The target is the ribosome maturation factor RimP from a Marinimicrobia bacterium, a protein that helps assemble the small ribosomal subunit. Its binding site comprises an exposed strand, a neighbouring helix and the loops around them.

Target sequence: MDRINNIIAEIMPKDLVLIDLEQDKSSIRIIVDSVKSVDLDTTAYIAKKIRNSESLNKYLPEDFQLEVSSPGIDSPLTHPFQYKKNIGRQLKIKESSTSNKIKAKLTQVIEDGIVVIDNKGKTIKFKFDEIESATIITVF

Starting binder, a 63-residue minibinder: MKRYRVRINWKKGSKNWEWIIYLIYDNGELVEIARFDKDPEDLSDEELKEAIKEFKEKYLKRR

Co-folded model of the target and the binder:
């Protein structure tokens, strides 16, 4: 696991972050994300680079299955840059200490947290450790 | 809102060379993006980019 994780992390371009890696005997599934949109071209390109990795192929069967994806739309935000790319979006935030859920617009990402504004115009600051989960609210 | 999930299937040493790239929808449905009869290392970045471009033109026109 650590060797494969390190190899894949070295393959990532500067602006692409390995969010999650799951490996079993014959398959690798990874989730990647970026400050910019992760489009189909980027996803396929990364899959090709990983499949071509000589270092990786030493540790895996020749016919291993590879999946590369970006996070799903309802996936929680787990990195500061993921918040940054979604400034201006409505979030559903679950607080760690109270388990209360609030809906608020993300206005700013700061060093140790985020700043949001609720529907009454109240500015609320959350440290990242005060957030149990945050997901984007889809508006149709 | 869109998630892109890509799977590569490649079987070396089988009767048939199958180097197939799939797009996987959230419901689990697979759609073939491209198919090649070569090792991934022999596939150029330009060939992959062109195949994806053709897929997107076909896919976007339907959607």

The binder's first strand pairs with the target strand running from Q65 to S69, while a binder loop and helix cover the target helix that begins at L40. All structures and binding changes here come from computational prediction, and none has been measured. Each mutant is built on the best design so far, called the parent, and compared with it.

What's the verdict on R3Q with L43V?

Prediction: Neutral, with binding about unchanged. On the binder's first strand, R3 rests against target S70, P71 and G72. Glutamine still touches P71 and G72 and hydrogen-bonds to the S70 backbone. Binder loop position 43 holds target K48 through its backbone, a bond valine makes just as leucine does. The starting design remains the parent.

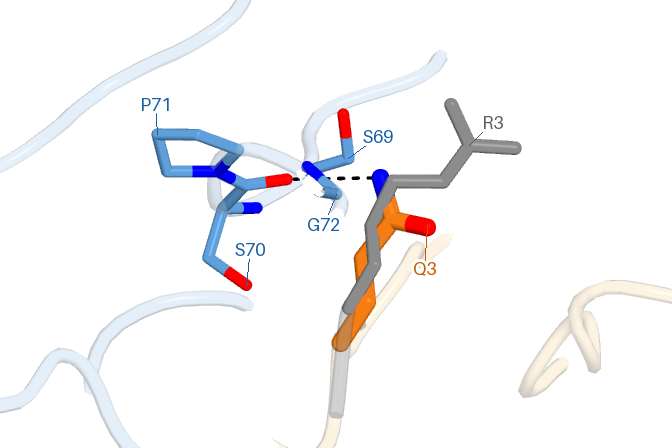
R3Q beside target S69, S70, P71 and G72, with the old side chain in gray, the new one in orange and target residues in blue. Here and below, any dashes link polar atoms that lie close in one sampled model; the text counts only contacts that most of the models share.

Is the combination of R3Q, E41K and L43V good or bad news for binding?

Prediction: Good news. Binder loop residue E41 only grazes target N52, whereas K41 forms a backbone hydrogen bond to it. Elsewhere, binder R5 bonds to target S69, and binder W17 and D26 reach target R51 and I73. Only E41K separates this mutant from the previous one, so it appears to make the difference, perhaps by settling the loop. All three edits enter the parent.

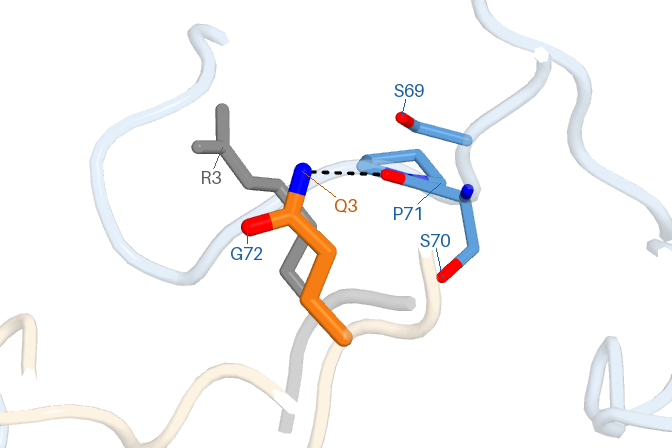
R3Q with target S69, S70, P71 and G72.

Does L48M strengthen or weaken binding?

Prediction: It weakens it. In the binder's helix, leucine and methionine both lie against target A44. The losses are elsewhere: binder P40 and K41 let go of their backbone bonds to target N52, and binder R5 loses its bond to target S69. The more flexible methionine may support the neighbouring loop less well. The parent stays.

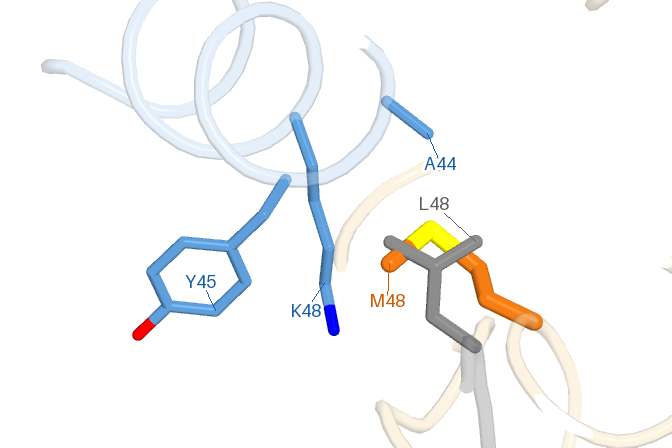
L48M near target A44, Y45 and K48.

Which binds more strongly, the parent or a mutant with Y4F and R5K?

Prediction: The parent, which is kept. At binder strand position 4, phenylalanine preserves tyrosine's contacts with target D39 and L40 and its backbone bonds to S70, and adds T43. Binder K5 keeps the salt bridge to target E67 but lacks arginine's hydrogen bond to S69. Arginine's broader tip may serve both partners better, though the missing tyrosine hydroxyl could matter too.

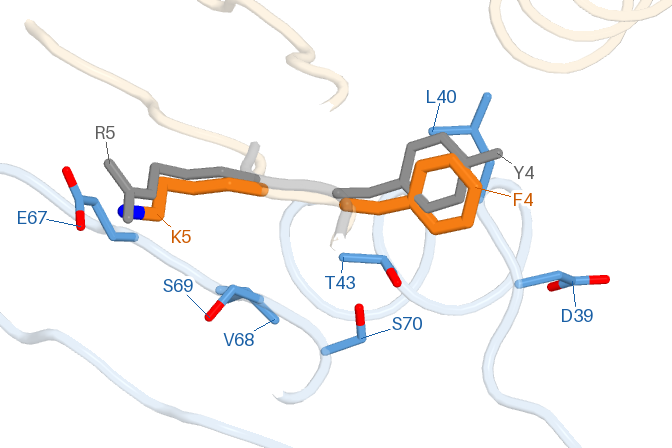
Y4F and R5K among target D39, L40, T43 and E67 to S70.

How does P40V compare with the parent?

Prediction: It probably underperforms, and is dropped. In the binder's loop, P40 sits against target R51 and makes a backbone hydrogen bond to N52. Valine touches target K48, R51 and N52 but loses that bond, and binder D45 slips off target Y45. Proline's ring may hold the loop in a shape that extra contact cannot replace.

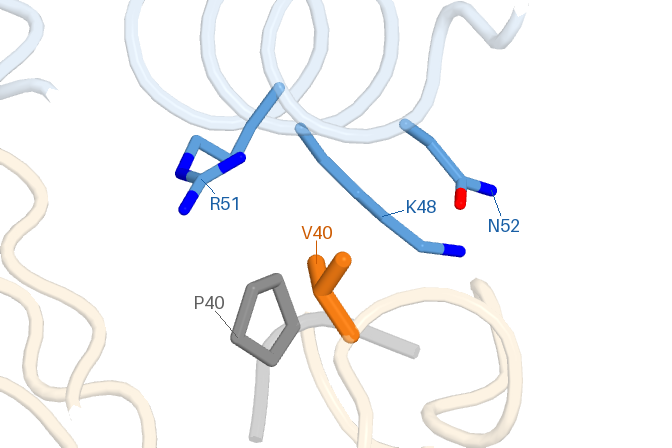
P40V beside target K48, R51 and N52.

Does the I8L mutant gain or lose affinity?

Prediction: It loses affinity, so I8 stays. Either side chain on the binder's first strand meets target A47 and R51, with the backbone paired to L66. Yet binder R5, D26 and K41 lose their links to target S69, I73 and N52. Isoleucine branches close to the backbone, which favors a strand, and may thereby steady the wider interface.

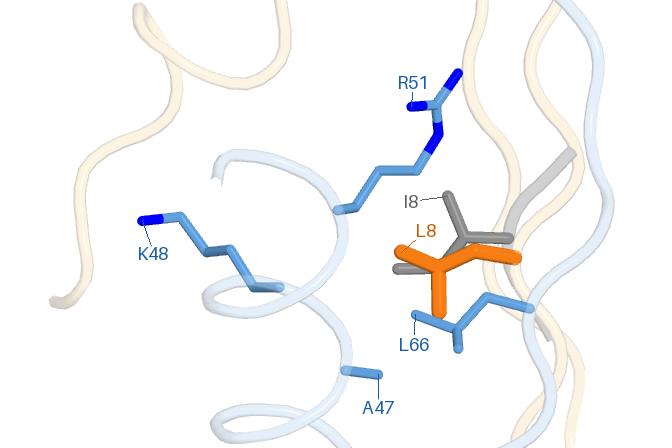
I8L with target A47, K48, R51 and L66.

What's the verdict on I8M, S14D and I52L together?

Prediction: Neutral, so the parent is unchanged. Binder M8 keeps isoleucine's contacts and extends to target K48 and the L66 side of the groove. Binder loop position 14 has no lasting target contact as serine or aspartate, and helix position 52 touches target L40 and D41 as either isoleucine or leucine. These edits could each be harmless, or their effects could cancel.

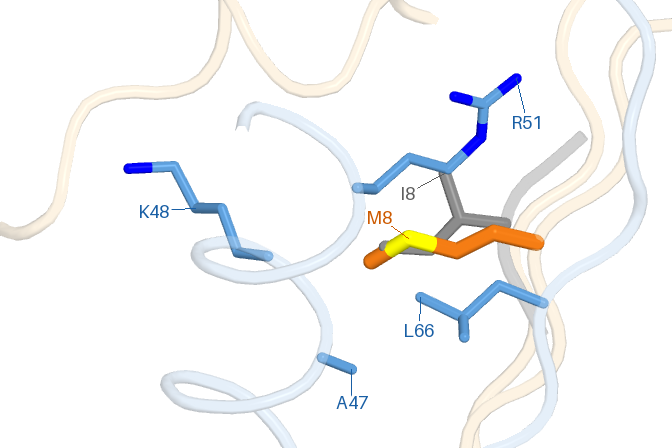
I8M with target A47, K48, R51 and L66.

Is D45H good or bad news for binding?

Prediction: Bad news, and it is set aside. In the binder's helix, D45 leans on target Y45 and forms a salt bridge with target K48. Histidine keeps the tyrosine contact but has no negative charge to offer the lysine, the likely cause of the decline. Binder P40 also loses its bond to target N52.

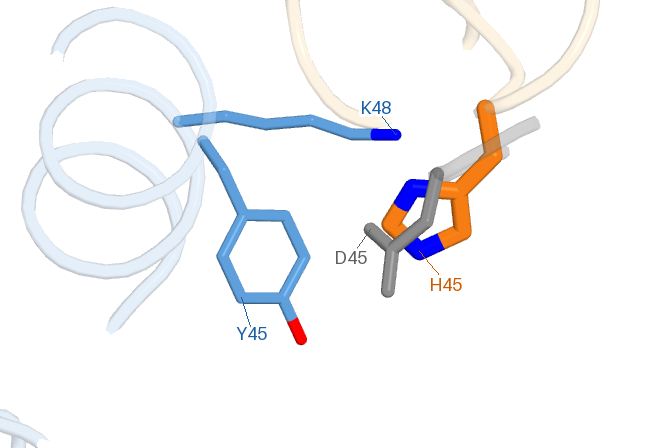
D45H beside target Y45 and K48.

Do Q3E, R7E and N9E together strengthen or weaken binding?

Prediction: They weaken it, and none is kept. All three lie on the binder's first strand. Binder E3 leaves target S70, P71 and G72 for I73 and a salt bridge with R89, and binder Y4 loses its backbone bonds to target S70. Binder E9 hydrogen-bonds to target Q65, but binder E7 puts a negative charge beside target E67, where arginine made a salt bridge. Repulsion and frayed strand pairing are plausible causes, though no edit is isolated.

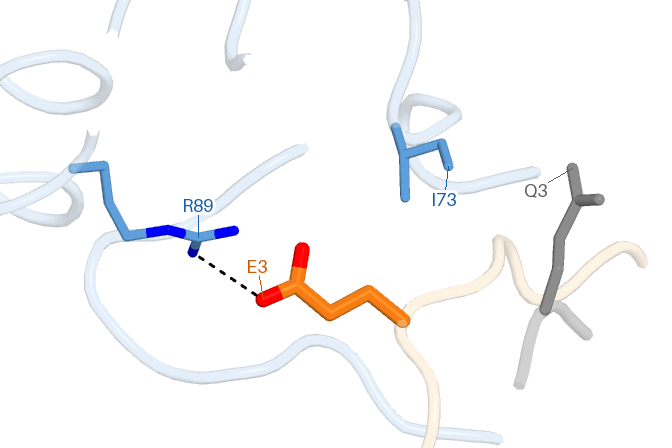
Q3E with target I73 and R89, the old binder laid onto the new pose.

Which binds more strongly, W10Y or the parent?

Prediction: The mutant appears stronger. In this parent, W10 on the binder's first strand has no consistent target contact. Tyrosine reaches target D63, and the adjacent binder N9 gains a hydrogen bond to the backbone of target L66, although binder D45 loses touch with target Y45. The smaller ring may let this end of the strand sit closer. W10Y joins the parent.

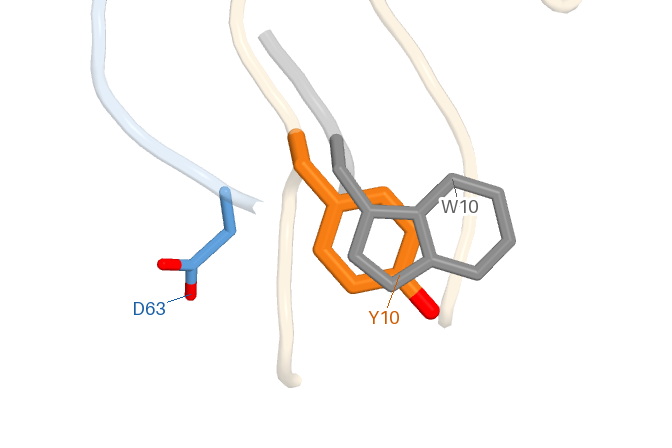
W10Y beside target D63.

How does K2Y with Y4R compare with the parent?

Prediction: It probably underperforms by a wide margin. Near the binder's N-terminus, K2 only brushes target S70, and tyrosine there finds no stable partner. Binder Y4 covers target D39, L40 and T43 and bonds to S70 through its backbone. Arginine gives up all of this and merely skims I73. Losing that aromatic anchor is the likelier cause, but the edits come together. Both are discarded.

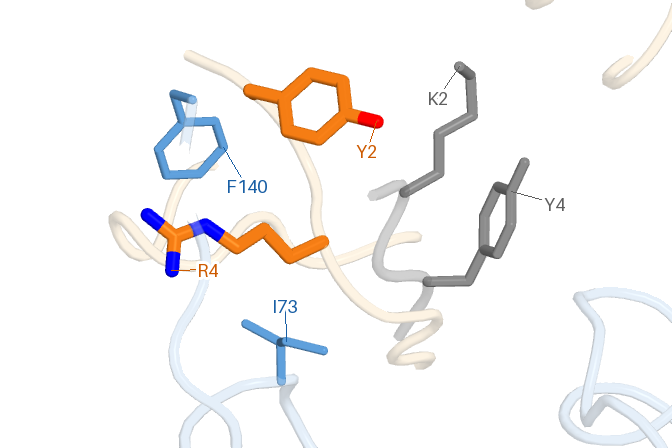
Y4R and K2Y with target I73 and F140, the old binder laid onto the new pose.

Does I8M on its own gain or lose affinity?

Prediction: It loses a great deal, and the parent stands. Methionine again adds contact with target K48 and L66, but binder N9 loses its bond to the L66 backbone, and binder W19 and L48 come away from target K48. The longer side chain may crowd this groove. The earlier neutral result with I8M involved companion edits and a different parent, either of which could mask a cost.

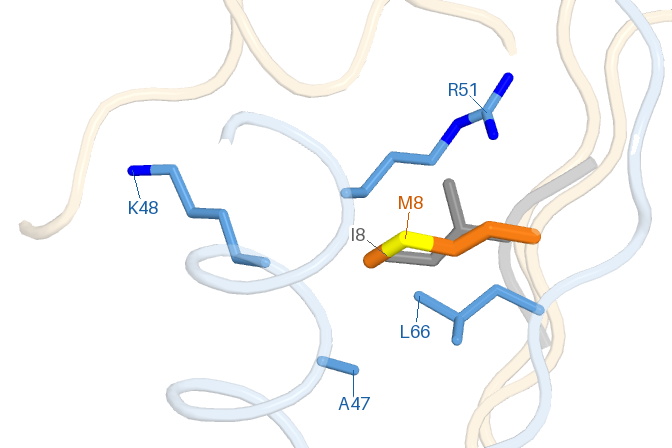
I8M among target A47, K48, R51 and L66.

What's the verdict on W19R with K49W?

Prediction: Unfavorable, with weaker binding. On the binder's second strand, W19 lies against target K48, while arginine makes no lasting contact and would bring like charge toward that lysine. In the binder's helix, W49 touches target D41 and Y45, where K49 scarcely reaches Y45. That added surface evidently does not rescue the pair, and neither edit is carried forward.

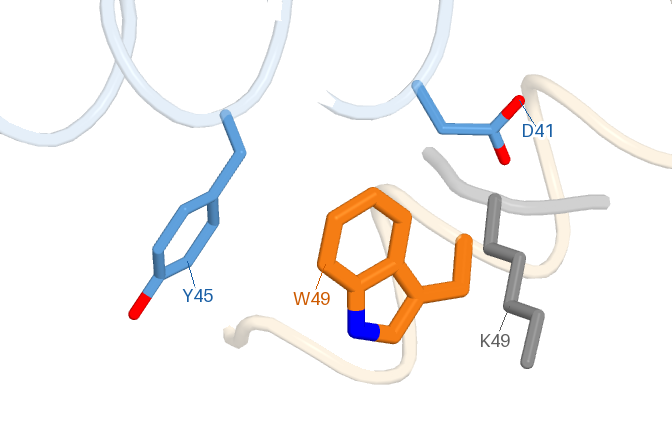
K49W beside target D41 and Y45.

Is D42E with I52L good or bad news for binding?

Prediction: Good news, and the pair enters the parent. Binder loop position 42 has no regular target contact before or after. In the binder's helix, L52 keeps isoleucine's contact with target L40 but drops D41, and elsewhere binder I8 gains target K48. These small shifts do not clearly explain the improvement, and neither edit can claim it alone.

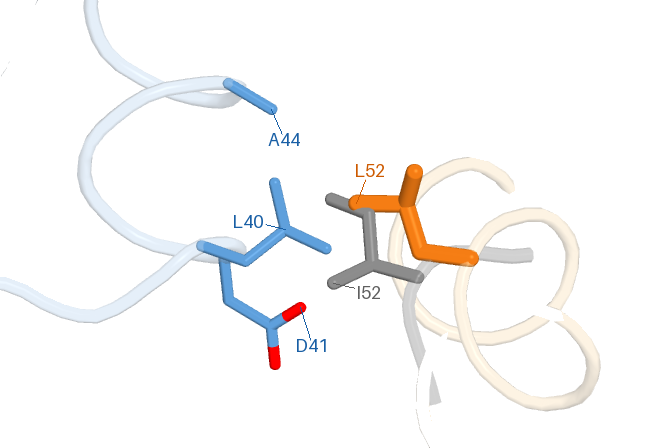
I52L near target L40, D41 and A44.

In this updated parent, does I8M strengthen or weaken binding?

Prediction: It weakens it. Binder I8 now touches target A47, K48 and R51 and has a backbone hydrogen bond to R51. Methionine adds contact with target L66 but loses that bond, and binder N9 again releases the L66 backbone. As with leucine, a hydrophobic substitute seems to lack the shape this site prefers. I8 is retained.

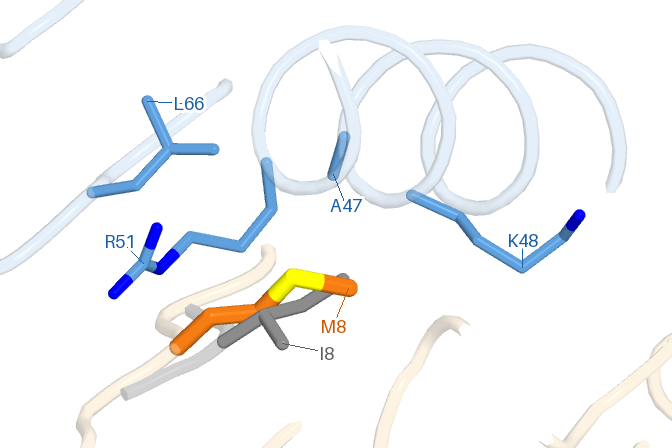
I8M against target A47, K48, R51 and L66.

Which binds more strongly, W19T or the parent?

Prediction: The parent, so W19 remains. The binder's tryptophan reaches target K48, whereas the short threonine holds no target contact. Binder R5 also loses its salt bridge to target E67 and its bond to S69. With arginine failing to make the contact earlier, this suggests that a broad ring suits the lysine's long hydrocarbon stem.

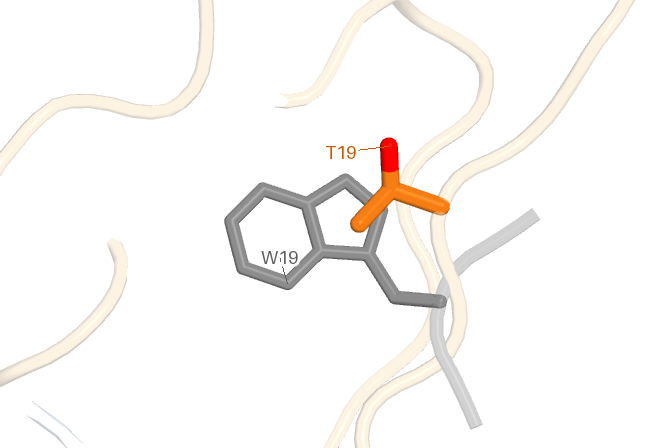
W19T, with the old binder laid onto the new pose and no target residue near enough to draw.

How does N9D with K49G compare with the parent?

Prediction: It probably falls far short, and is dropped. Binder N9 touches target Q65 and hydrogen-bonds to the L66 backbone. Aspartate, which lacks asparagine's donor group, loses the bond and hardly meets Q65. Binder position 49 has little target contact either way, but glycine tends to destabilize a helix. Either edit, or both, could be responsible.

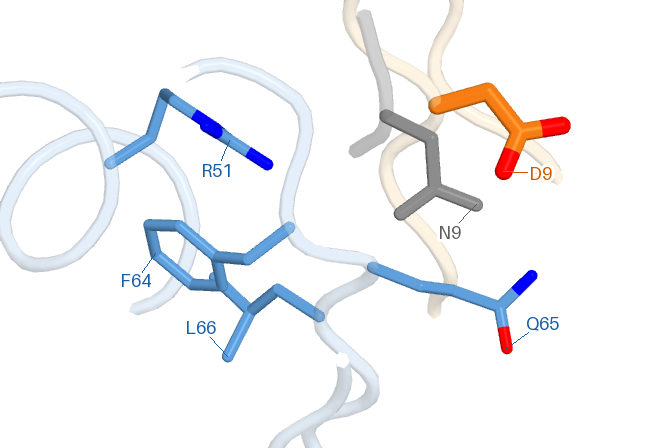
N9D with target R51, F64, Q65 and L66.

Does K12R gain or lose affinity?

Prediction: Neither. Binder loop residue K12 touches target D63, and arginine turns this into a salt bridge, while binder Y10 loses contact with target E62. The changes may offset each other, or an exposed salt bridge may simply add little. The parent keeps K12.

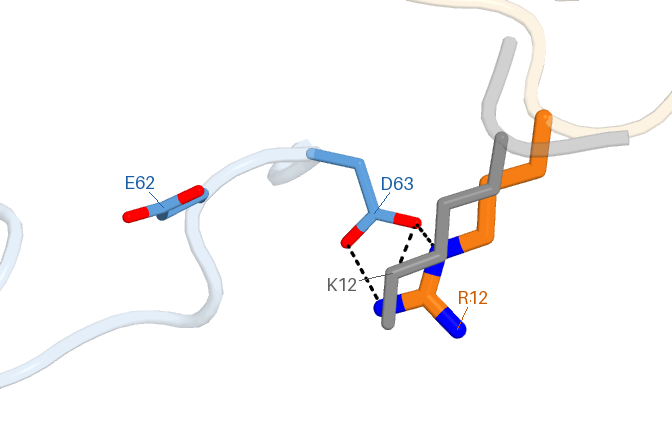
K12R beside target E62 and D63.

The best design overall is therefore the parent formed by D42E and I52L, which also carries R3Q, W10Y, E41K and L43V. It is predicted to bind far better than the start, with a confidently modelled interface.

Final sequence: MKQYRVRINYKKGSKNWEWIIYLIYDNGELVEIARFDKDPKEVSDEELKEALKEFKEKYLKRR

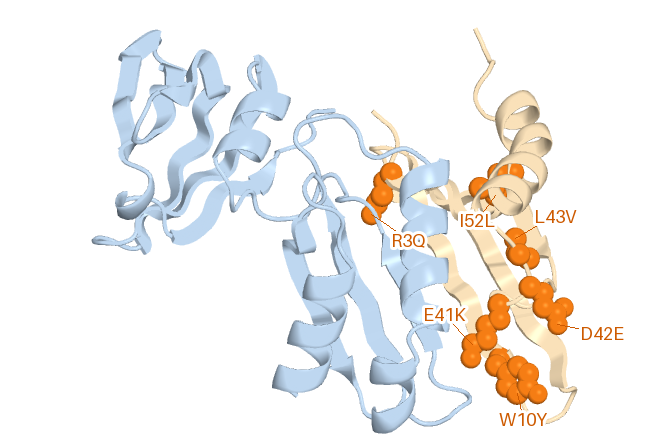
The whole final complex, with the target in pale blue, the binder in pale orange and side chains that differ from the start as orange spheres.

For this target, the predictions favor a binder strand paired through its backbone with target L66, V68 and S70. Along that strand, they favor tyrosine at binder position 4 over target L40, arginines at 5 and 7 beside target E67, isoleucine at 8 against the target helix, asparagine at 9 and tyrosine at 10. The support is most direct for positions 8 and 10, which are tested singly.

Facing the target helix, they favor binder W19 and an acidic residue at 45 for target K48, leucine at 48 against target A44, and P40 and K41 in a loop whose backbone bonds to target N52. They argue against leucine or methionine at binder position 8, methionine at 48 and a small residue at 19 and, less certainly, against negative charge facing target E67 or glycine in the binder's helix. Extra contact is a poor guide when it comes at the cost of the hydrogen bonds that hold the strand and loop in place.